The starting design is a 69-residue minibinder that lays its first helix across a largely hydrophobic face of its target, a cyclic nucleotide-binding domain-containing protein from the Bacteroidota/Chlorobiota group. The structures and outcomes described here all come from computation, and none has been checked by experiment.

Target sequence: MGKIQYYLKNNTRIADEHIGQISRCFRLQHVKKNTLLLSEGETCKDLYFVHRGSIRTYFVTARGQEKTRHIAFENAIITSISSFISQKKSTEFVETLENSELYAINHKDFYQLLSDIPLWEKYYRLFLESTYLCQNQKIENRITLSAKQRYDKLMSEEPIYIQRLSNRILASYLDITQETLSRLKSK

Starting binder sequence: SSEEERRRAIKRLRGQIIFYAFMPAFLRAVIKFLRRVGGDPEAIRALERELESLERMIERLEDELEELL

Predicted structure:
Amino acid sequence: MGKIQYYLKNNTRIADEHIGQISRCFRLQHVKKNTLLLSEGETCKDLYFVHRGSIRTYFVTARGQEKTRHIAFENAIITSISSFISQKKSTEFVETLENSELYAINHKDFYQLLSDIPLWEKYYRLFLESTYLCQNQKIENRITLSAKQRYDKLMSEEPIYIQRLSNRILASYLDITQETLSRLKSK
Amino acid sequence: SSEEERRRAIKRLRGQIIFYAFMPAFLRAVIKFLRRVGGDPEAIRALERELESLERMIERLEDELEELL
Repeated sequence: MGKIQYYLKNNTRIADEHIGQISRCFRLQHVKKNTLLLSEGETCKDLYFVHRGSIRTYFVTARGQEKTRHIAFENAIITSISSFISQKKSTEFVETLENSELYAINHKDFYQLLSDIPLWEKYYRLFLESTYLCQNQKIENRITLSAKQRYDKLMSEEPIYIQRLSNRILASYLDITQETLSRLKSK
Repeated sequence: SSEEERRRAIKRLRGQIIFYAFMPAFLRAVIKFLRRVGGDPEAIRALERELESLERMIERLEDELEELL
């Protein structure tokens, strides 16, 4: 039996005692495609788990161009992480890309769970570390790799991005024009 | 009565399922990253076993919920 399963067994009695409170922390939401859950300038109050559908976070540049930072599909977590952590105004938008079923937990309740449950805190820390390293590598790739190299790398590592995302979203994720993306896809 | 007990059980199981679903999501992100950077194979395998155990527990809770619905 692994450390996670052992920890959960030891904390199941506590969780059972508080199930009513814990259940109220998570809000099921049915959200239509292309819905803004957060706009730039707002403080991010929620962290989302994607049960069905997909969500992105993105910036809009001074020239009006969209740049997609992060995409989450089913069974993944997404938020405007800098705004969620700091509770300061977001520089990002959070938007559904499909009709979605989401579970949301607000900042106060999320941090209460971290305080009460050491295993939540451990996994959140590991998640933050891996997320930071992934985003840093994405920045480095934009500096050191060509458009073709970035596309080929994504196709190799995450083909679902190419299969499931529109060209507009995918181009904004790769930081290339839709025209360039079309040429890369056609070979 | 029996119907009220059923409704309480459904509410409890739903709370447990979503509460625990966040842990696999965190863990999947970590495992994916470690695989990409060539992390320690033993560390990756240990995390994979933890993920599998957690997923099986959630499946049992989902099966229990389905029986009550």

Along that helix, binder Phe19, Phe22 and Phe26 sit among nonpolar target side chains, including Phe26, Ile77, Trp120 and Tyr123. Farther on, binder Lys32 and Arg36 form salt bridges with target Glu158, while the second helix rests against target Ile4, Gln5 and Leu8. Every substitution below is made in the binder, and each mutant is compared with the running best, initially the starting design.

What does Arg12Glu + Leu54Ile do? The pair is predicted to improve binding and becomes the running best. Position 12, in the first helix, lies against target Ile19 with either charge. In the second helix, Leu54 packs against target Ile4, whereas Ile54 only grazes target Tyr123. These contacts do not explain the gain, and neither substitution can be credited alone.

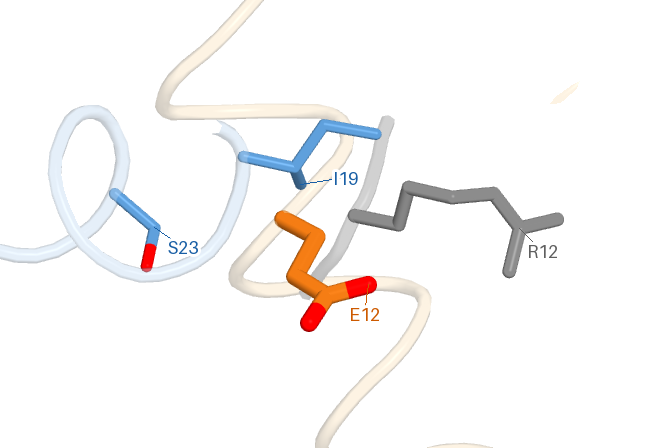
Arg12Glu near target Ile19 and Ser23, with the old side chain gray, the new one orange and target residues blue. The close-ups each come from a single predicted structure, whose polar contacts are dashed; the text follows the consensus of the predictions, so the two can differ.

How does Ala21Phe fare? It is predicted to stabilize the complex and is carried forward. Alanine at this first-helix position reaches only target Phe49, while phenylalanine also meets His51 and Tyr103. The larger ring probably covers an aromatic patch that a methyl group leaves exposed.

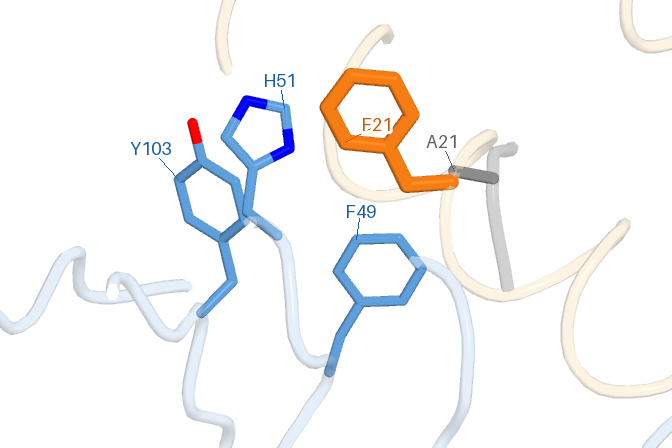
Ala21Phe with target Phe49, His51 and Tyr103.

What follows from Leu27Phe + Arg36Lys? This mutant is predicted to impair binding severely and is discarded. In the running best, Leu27 lies against target Tyr123, and Arg36 forms salt bridges with target Glu157 and Glu158. The mutant cannot be placed reliably on the target, so its contacts are unknown. Crowding by the ring or the shorter reach of lysine could be responsible.

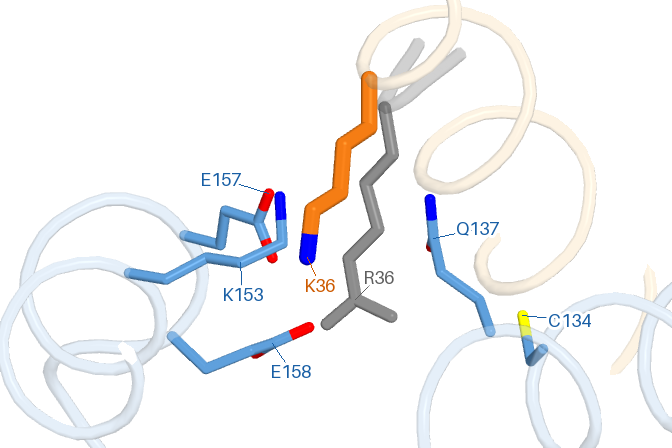
Arg36Lys laid onto the earlier design's pose, near target Cys134, Gln137, Lys153, Glu157 and Glu158.

And Met23Leu + Phe26Met, in the middle of the first helix? Together they are predicted to improve binding, and both are kept. Leu23 retains methionine's contacts with target Leu119, Trp120 and Tyr123. Met26 gives up target Phe110 but stays against Ile77, Tyr123, Tyr124 and Phe127, and binder Val30 gains target Ser130. A flexible chain may fit this aromatic pocket better than a rigid ring, though the benefit could equally come from Leu23.

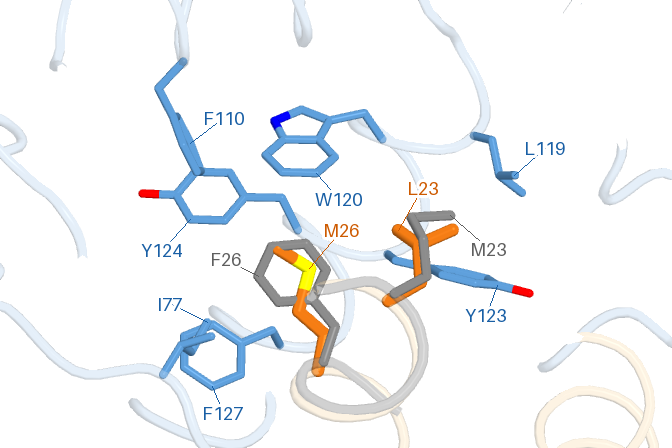
Met23Leu + Phe26Met among target Ile77, Phe110, Leu119, Trp120, Tyr123, Tyr124 and Phe127.

What is the effect of Met57Arg? The substitution is predicted to stabilize the complex and joins the running best. From the second helix, methionine only brushes target Thr12, whereas arginine hydrogen-bonds to it and packs against target Arg13. A polar side chain plausibly suits this polar loop better than a hydrophobic one.

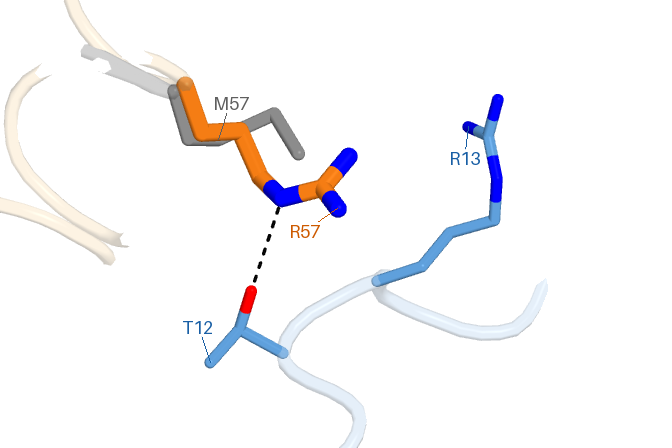
Met57Arg beside target Thr12 and Arg13.

What happens with Ile18Pro? It is predicted to destabilize the complex greatly and is not kept. Proline still touches isoleucine's partners, target Phe26 and Tyr103, but binder Lys11 loses target Ser23, Gln16 loses target Ile14, and Tyr20 loses its hydrogen bond to the Ile14 backbone. Proline cannot donate a helical hydrogen bond, so it probably distorts this stretch of the first helix.

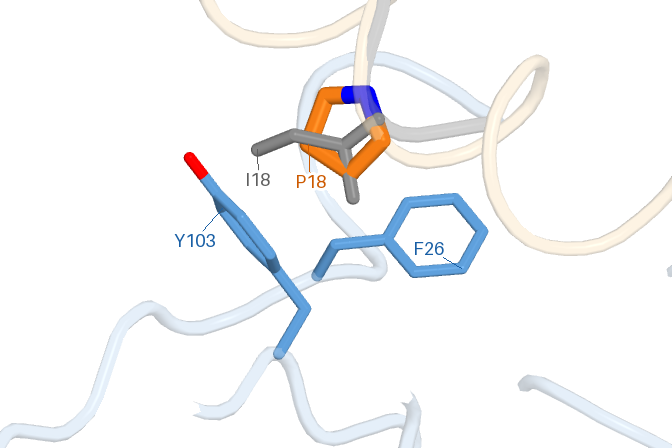
Ile18Pro with target Phe26 and Tyr103.

How does Arg60Glu compare? It is predicted to impair binding, so Arg60 stays. Neither side chain at this second-helix position makes lasting contact with the target. However, binder Ile54 loses its packing on target Thr12, and Arg57 loses its hydrogen bond there, suggesting that the charge reversal acts indirectly on how the helix sits.

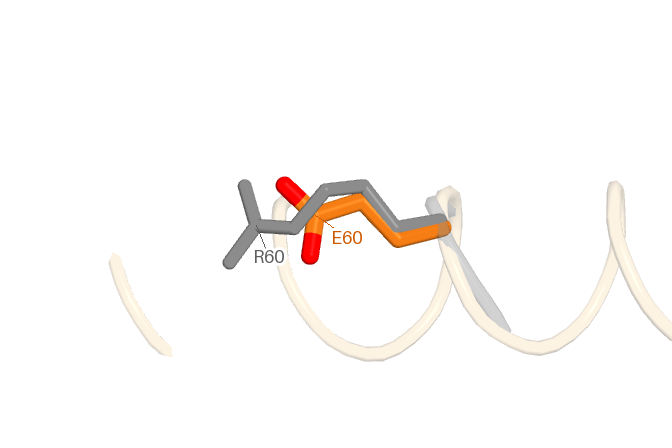
Arg60Glu, with no target residue close enough to be drawn.

What about the combination Ile18Pro + Arg60Glu? It is predicted to destabilize the complex and is set aside. Pro18 keeps target Phe26 and Tyr103, and Glu60 remains away from the target, while binder Lys11, Gln16 and Tyr20 again lose contacts. The penalty is smaller than with proline alone, a difference the contacts leave unexplained.

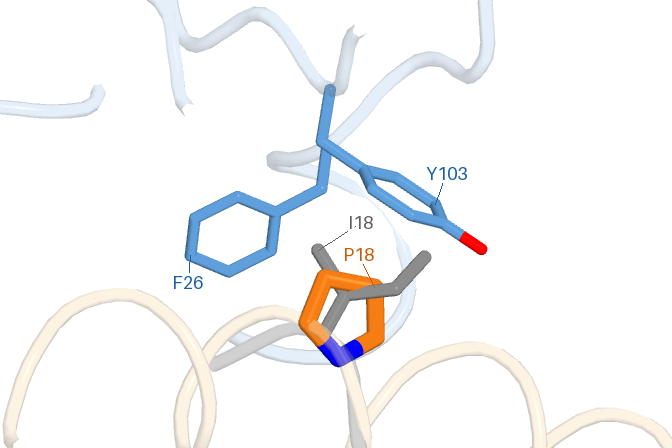
Ile18Pro in the double mutant, beside target Phe26 and Tyr103.

Where does Gln16Leu + Leu27Val lead? Predicted binding is essentially unchanged, and the running best stands. Gln16 packs against target Ile14 and Ile19, whereas leucine only skims Ile19 and Ile22. Val27 keeps leucine's contact with target Tyr123. Extra hydrophobicity at position 16 seems to buy little without close packing, although opposing effects could be cancelling.

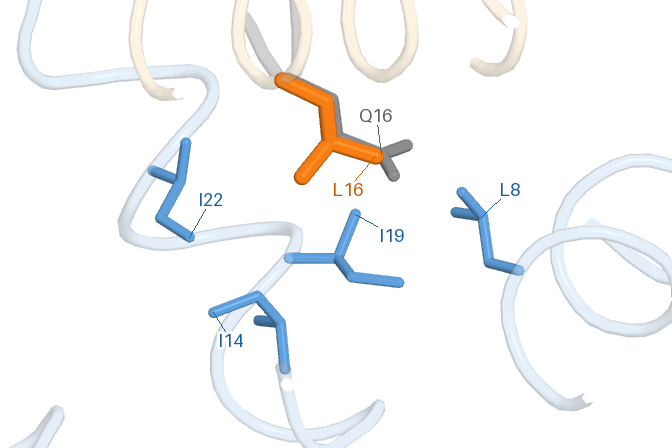
Gln16Leu near target Leu8, Ile14, Ile19 and Ile22.

How does Lys11Arg + Ile18Pro turn out? A large loss of binding is predicted, and the mutant is dropped. Arg11 fails to hold lysine's contact with target Ser23. Pro18 still meets target Phe26 and Tyr103, but binder Glu12, Gln16 and Tyr20 lose packing. Proline alone does similar damage, so arginine need not be at fault.

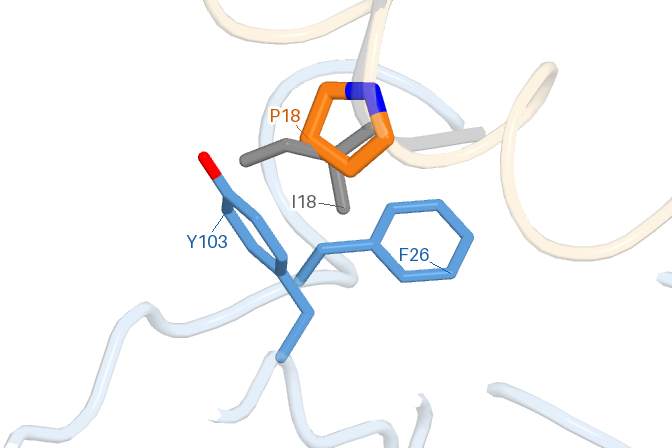
Ile18Pro in the mutant also carrying Lys11Arg, with target Phe26 and Tyr103.

What does Glu50Lys do in the second helix? It is predicted to leave the complex about as stable as before and is not adopted. Glutamate hydrogen-bonds to target Tyr123 and to the side chain and backbone of Asn10. Lysine bonds instead to the backbone of target Leu8 and Asn10. This loop apparently offers partners for either charge.

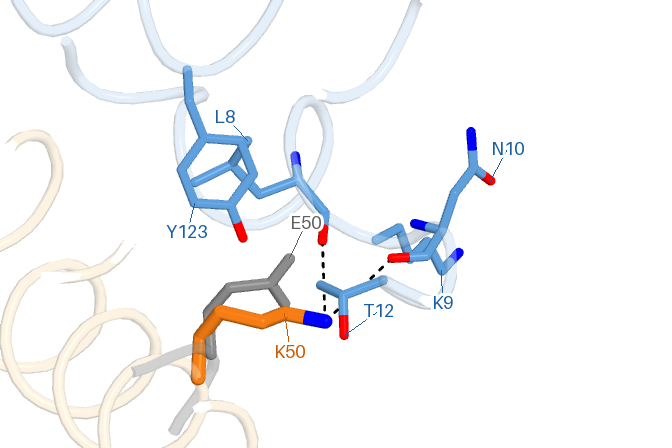
Glu50Lys with target Leu8, Lys9, Asn10, Thr12 and Tyr123.

What comes of Ala25Gln + Ala29Tyr? The pair is predicted to destabilize the complex sharply, and both alanines remain. Ala25 sits against target Phe49 and Ala76, and Ala29 against target Phe127. Gln25 keeps only Ala76, while Tyr29 meets target Ser130 and Cys134 instead. The binder shifts, and its Phe19 loses target Phe26 and Leu113. Added bulk at one or both sites probably pushes the first helix out of place.

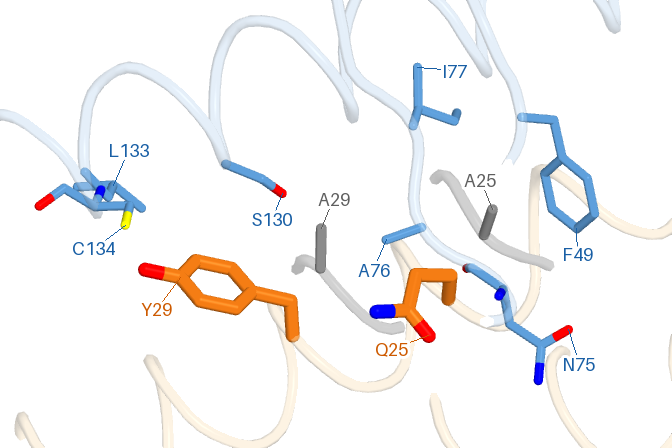
Ala25Gln + Ala29Tyr near target Phe49, Asn75, Ala76, Ile77, Ser130, Leu133 and Cys134.

What is the result of Phe33Glu + Arg57Glu? This mutant is predicted to impair binding and goes no further. Late in the first helix, Phe33 covers target Met1, Leu133 and Cys134. Glutamate trades Met1 for Ser130 and puts a charge against a mostly nonpolar patch. Glu57 loses the hydrogen bond to target Thr12 and scarcely reaches Arg13. Either change could contribute.

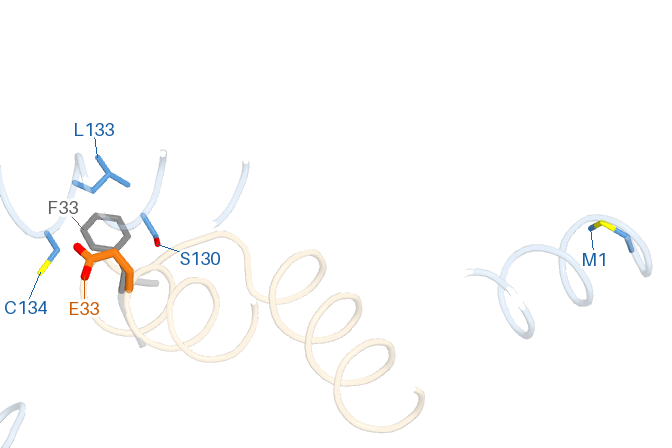
Phe33Glu with target Met1, Ser130, Leu133 and Cys134.

How does the complex respond to Phe19Pro + Phe22Glu? It is predicted to be strongly destabilized, so both phenylalanines stay. Phe19 normally nestles among target Ile14, Ile22, Phe26, Leu113, Ile117 and Trp120, and Phe22 among partners including Leu47, Phe49, Ile77 and Ile105. No dependable binding arrangement emerges for the mutant. A helix-breaking proline and a charge in a hydrophobic pocket are both plausible causes.

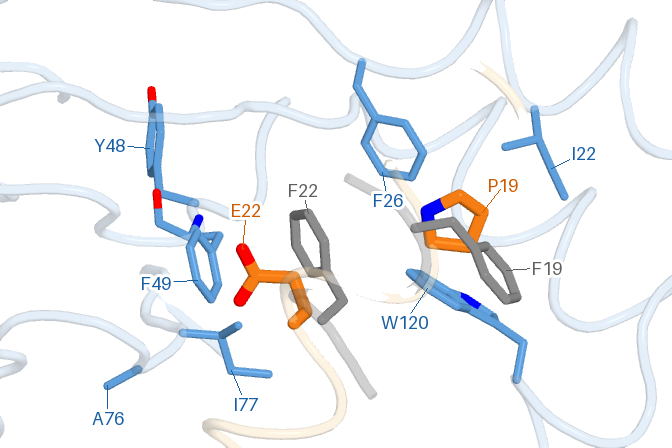
Phe19Pro + Phe22Glu laid onto the earlier design's pose, near target Ile22, Phe26, Tyr48, Phe49, Ala76, Ile77 and Trp120.

What does Arg57Glu do by itself? It is predicted to make little difference to binding, and arginine is retained. Glutamate packs against target Arg13 without the hydrogen bond to Thr12. That bond therefore looks dispensable, and arginine's advantage over methionine may reflect polarity more than positive charge. This also points to Phe33Glu as the main liability in the earlier pair.

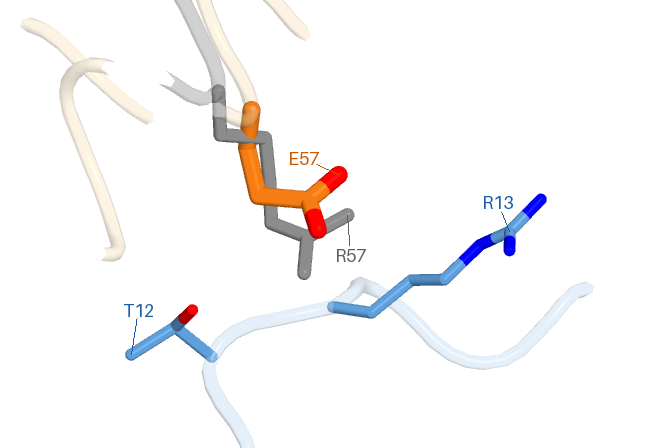
Arg57Glu beside target Thr12 and Arg13.

And Ala25Met? It is predicted to impair binding drastically and is rejected. Alanine fits against target Phe49 and Ala76, but with methionine the binder's placement becomes uncertain. Since the mutant containing Gln25 also fares badly, the likely limit here is space, whether the side chain is polar or not.

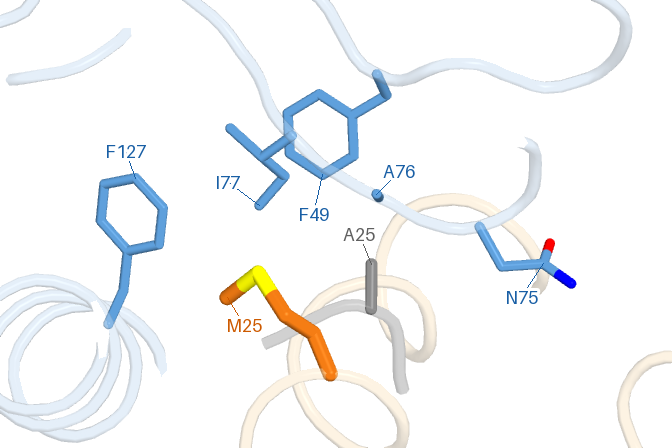
Ala25Met near target Phe49, Asn75, Ala76, Ile77 and Phe127.

What effect does Phe33Leu have? It is predicted to destabilize the complex, leaving the running best unchanged. Like glutamate, leucine touches target Ser130, Leu133 and Cys134 but misses Met1, which binder Val30 also loses. Hydrophobicity alone seems insufficient, and the ring's breadth and reach probably matter.

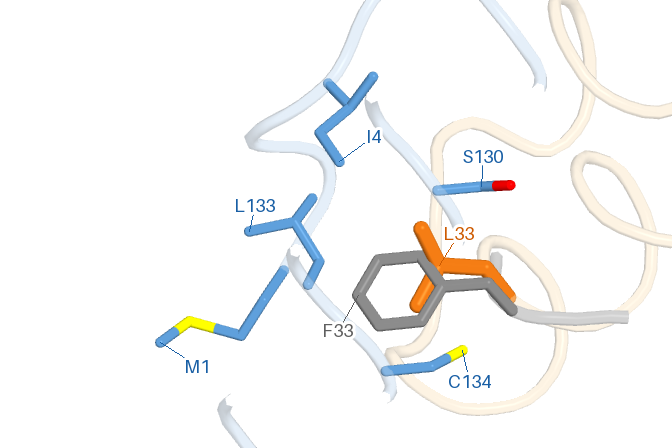
Phe33Leu with target Met1, Ile4, Ser130, Leu133 and Cys134.

What happens with Phe19Met + Ser53His? The pair is predicted to impair binding heavily and is not kept. Met19 holds target Ile14, Ile22, Phe26 and Trp120 but loses Leu113 and Ile117, and binder Tyr20 lets go of target Ile14. In the second helix, Ser53 grazes target Thr12, while histidine finds no stable partner. An underfilled pocket at position 19 is the likelier cause, though neither substitution is tried alone.

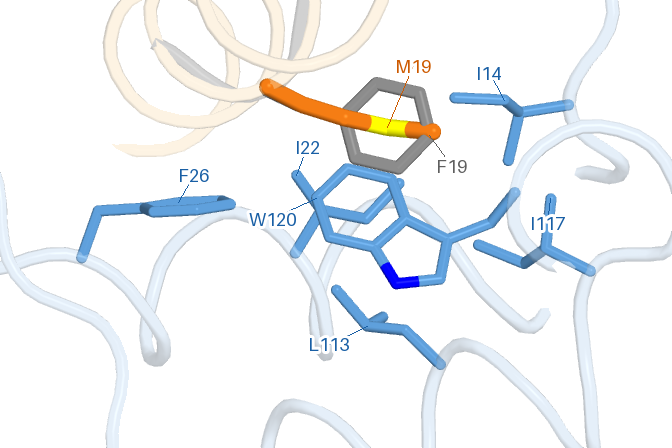
Phe19Met among target Ile14, Ile22, Phe26, Leu113, Ile117 and Trp120.

The best design overall carries Arg12Glu + Ala21Phe + Met23Leu + Phe26Met + Leu54Ile + Met57Arg. It is predicted to bind far better than the starting design, with a confidently modelled interface.

Final binder sequence: SSEEERRRAIKELRGQIIFYFFLPAMLRAVIKFLRRVGGDPEAIRALERELESIERRIERLEDELEELL

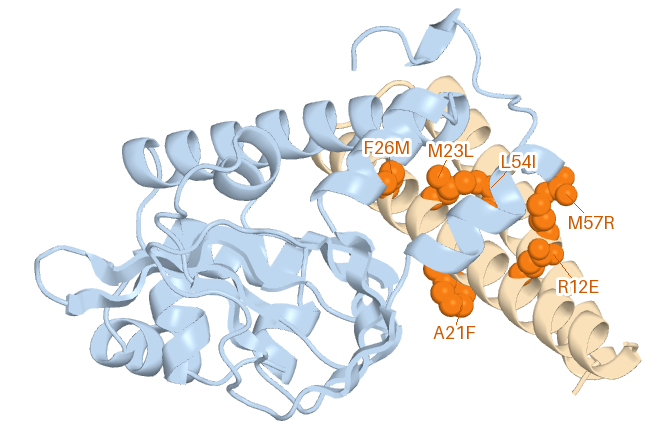
The whole final complex, with the target pale blue, the binder pale orange and side chains that differ from the start as orange spheres.

For this target, the predictions favor an unbroken first helix with a well-fitted hydrophobic face. They favor phenylalanine at binder positions 19 and 22, in the pockets around target Trp120, at 21 against target Phe49 and Tyr103, and at 33 over target Met1, Leu133 and Cys134. Binder Leu23 and Met26 together suit the surface around target Tyr123, while positions 25 and 29 are best left as alanine.

At the edges, the favored design keeps binder Tyr20 hydrogen-bonded to the target's loop backbone, and Lys32 and Arg36 paired with target Glu158. Polar residues of either charge suit binder positions 50 and 57, while position 60 prefers arginine to glutamate. The predictions argue against proline at 18 or 19, bulk at 25, and smaller or charged replacements for the phenylalanines that carry the interface.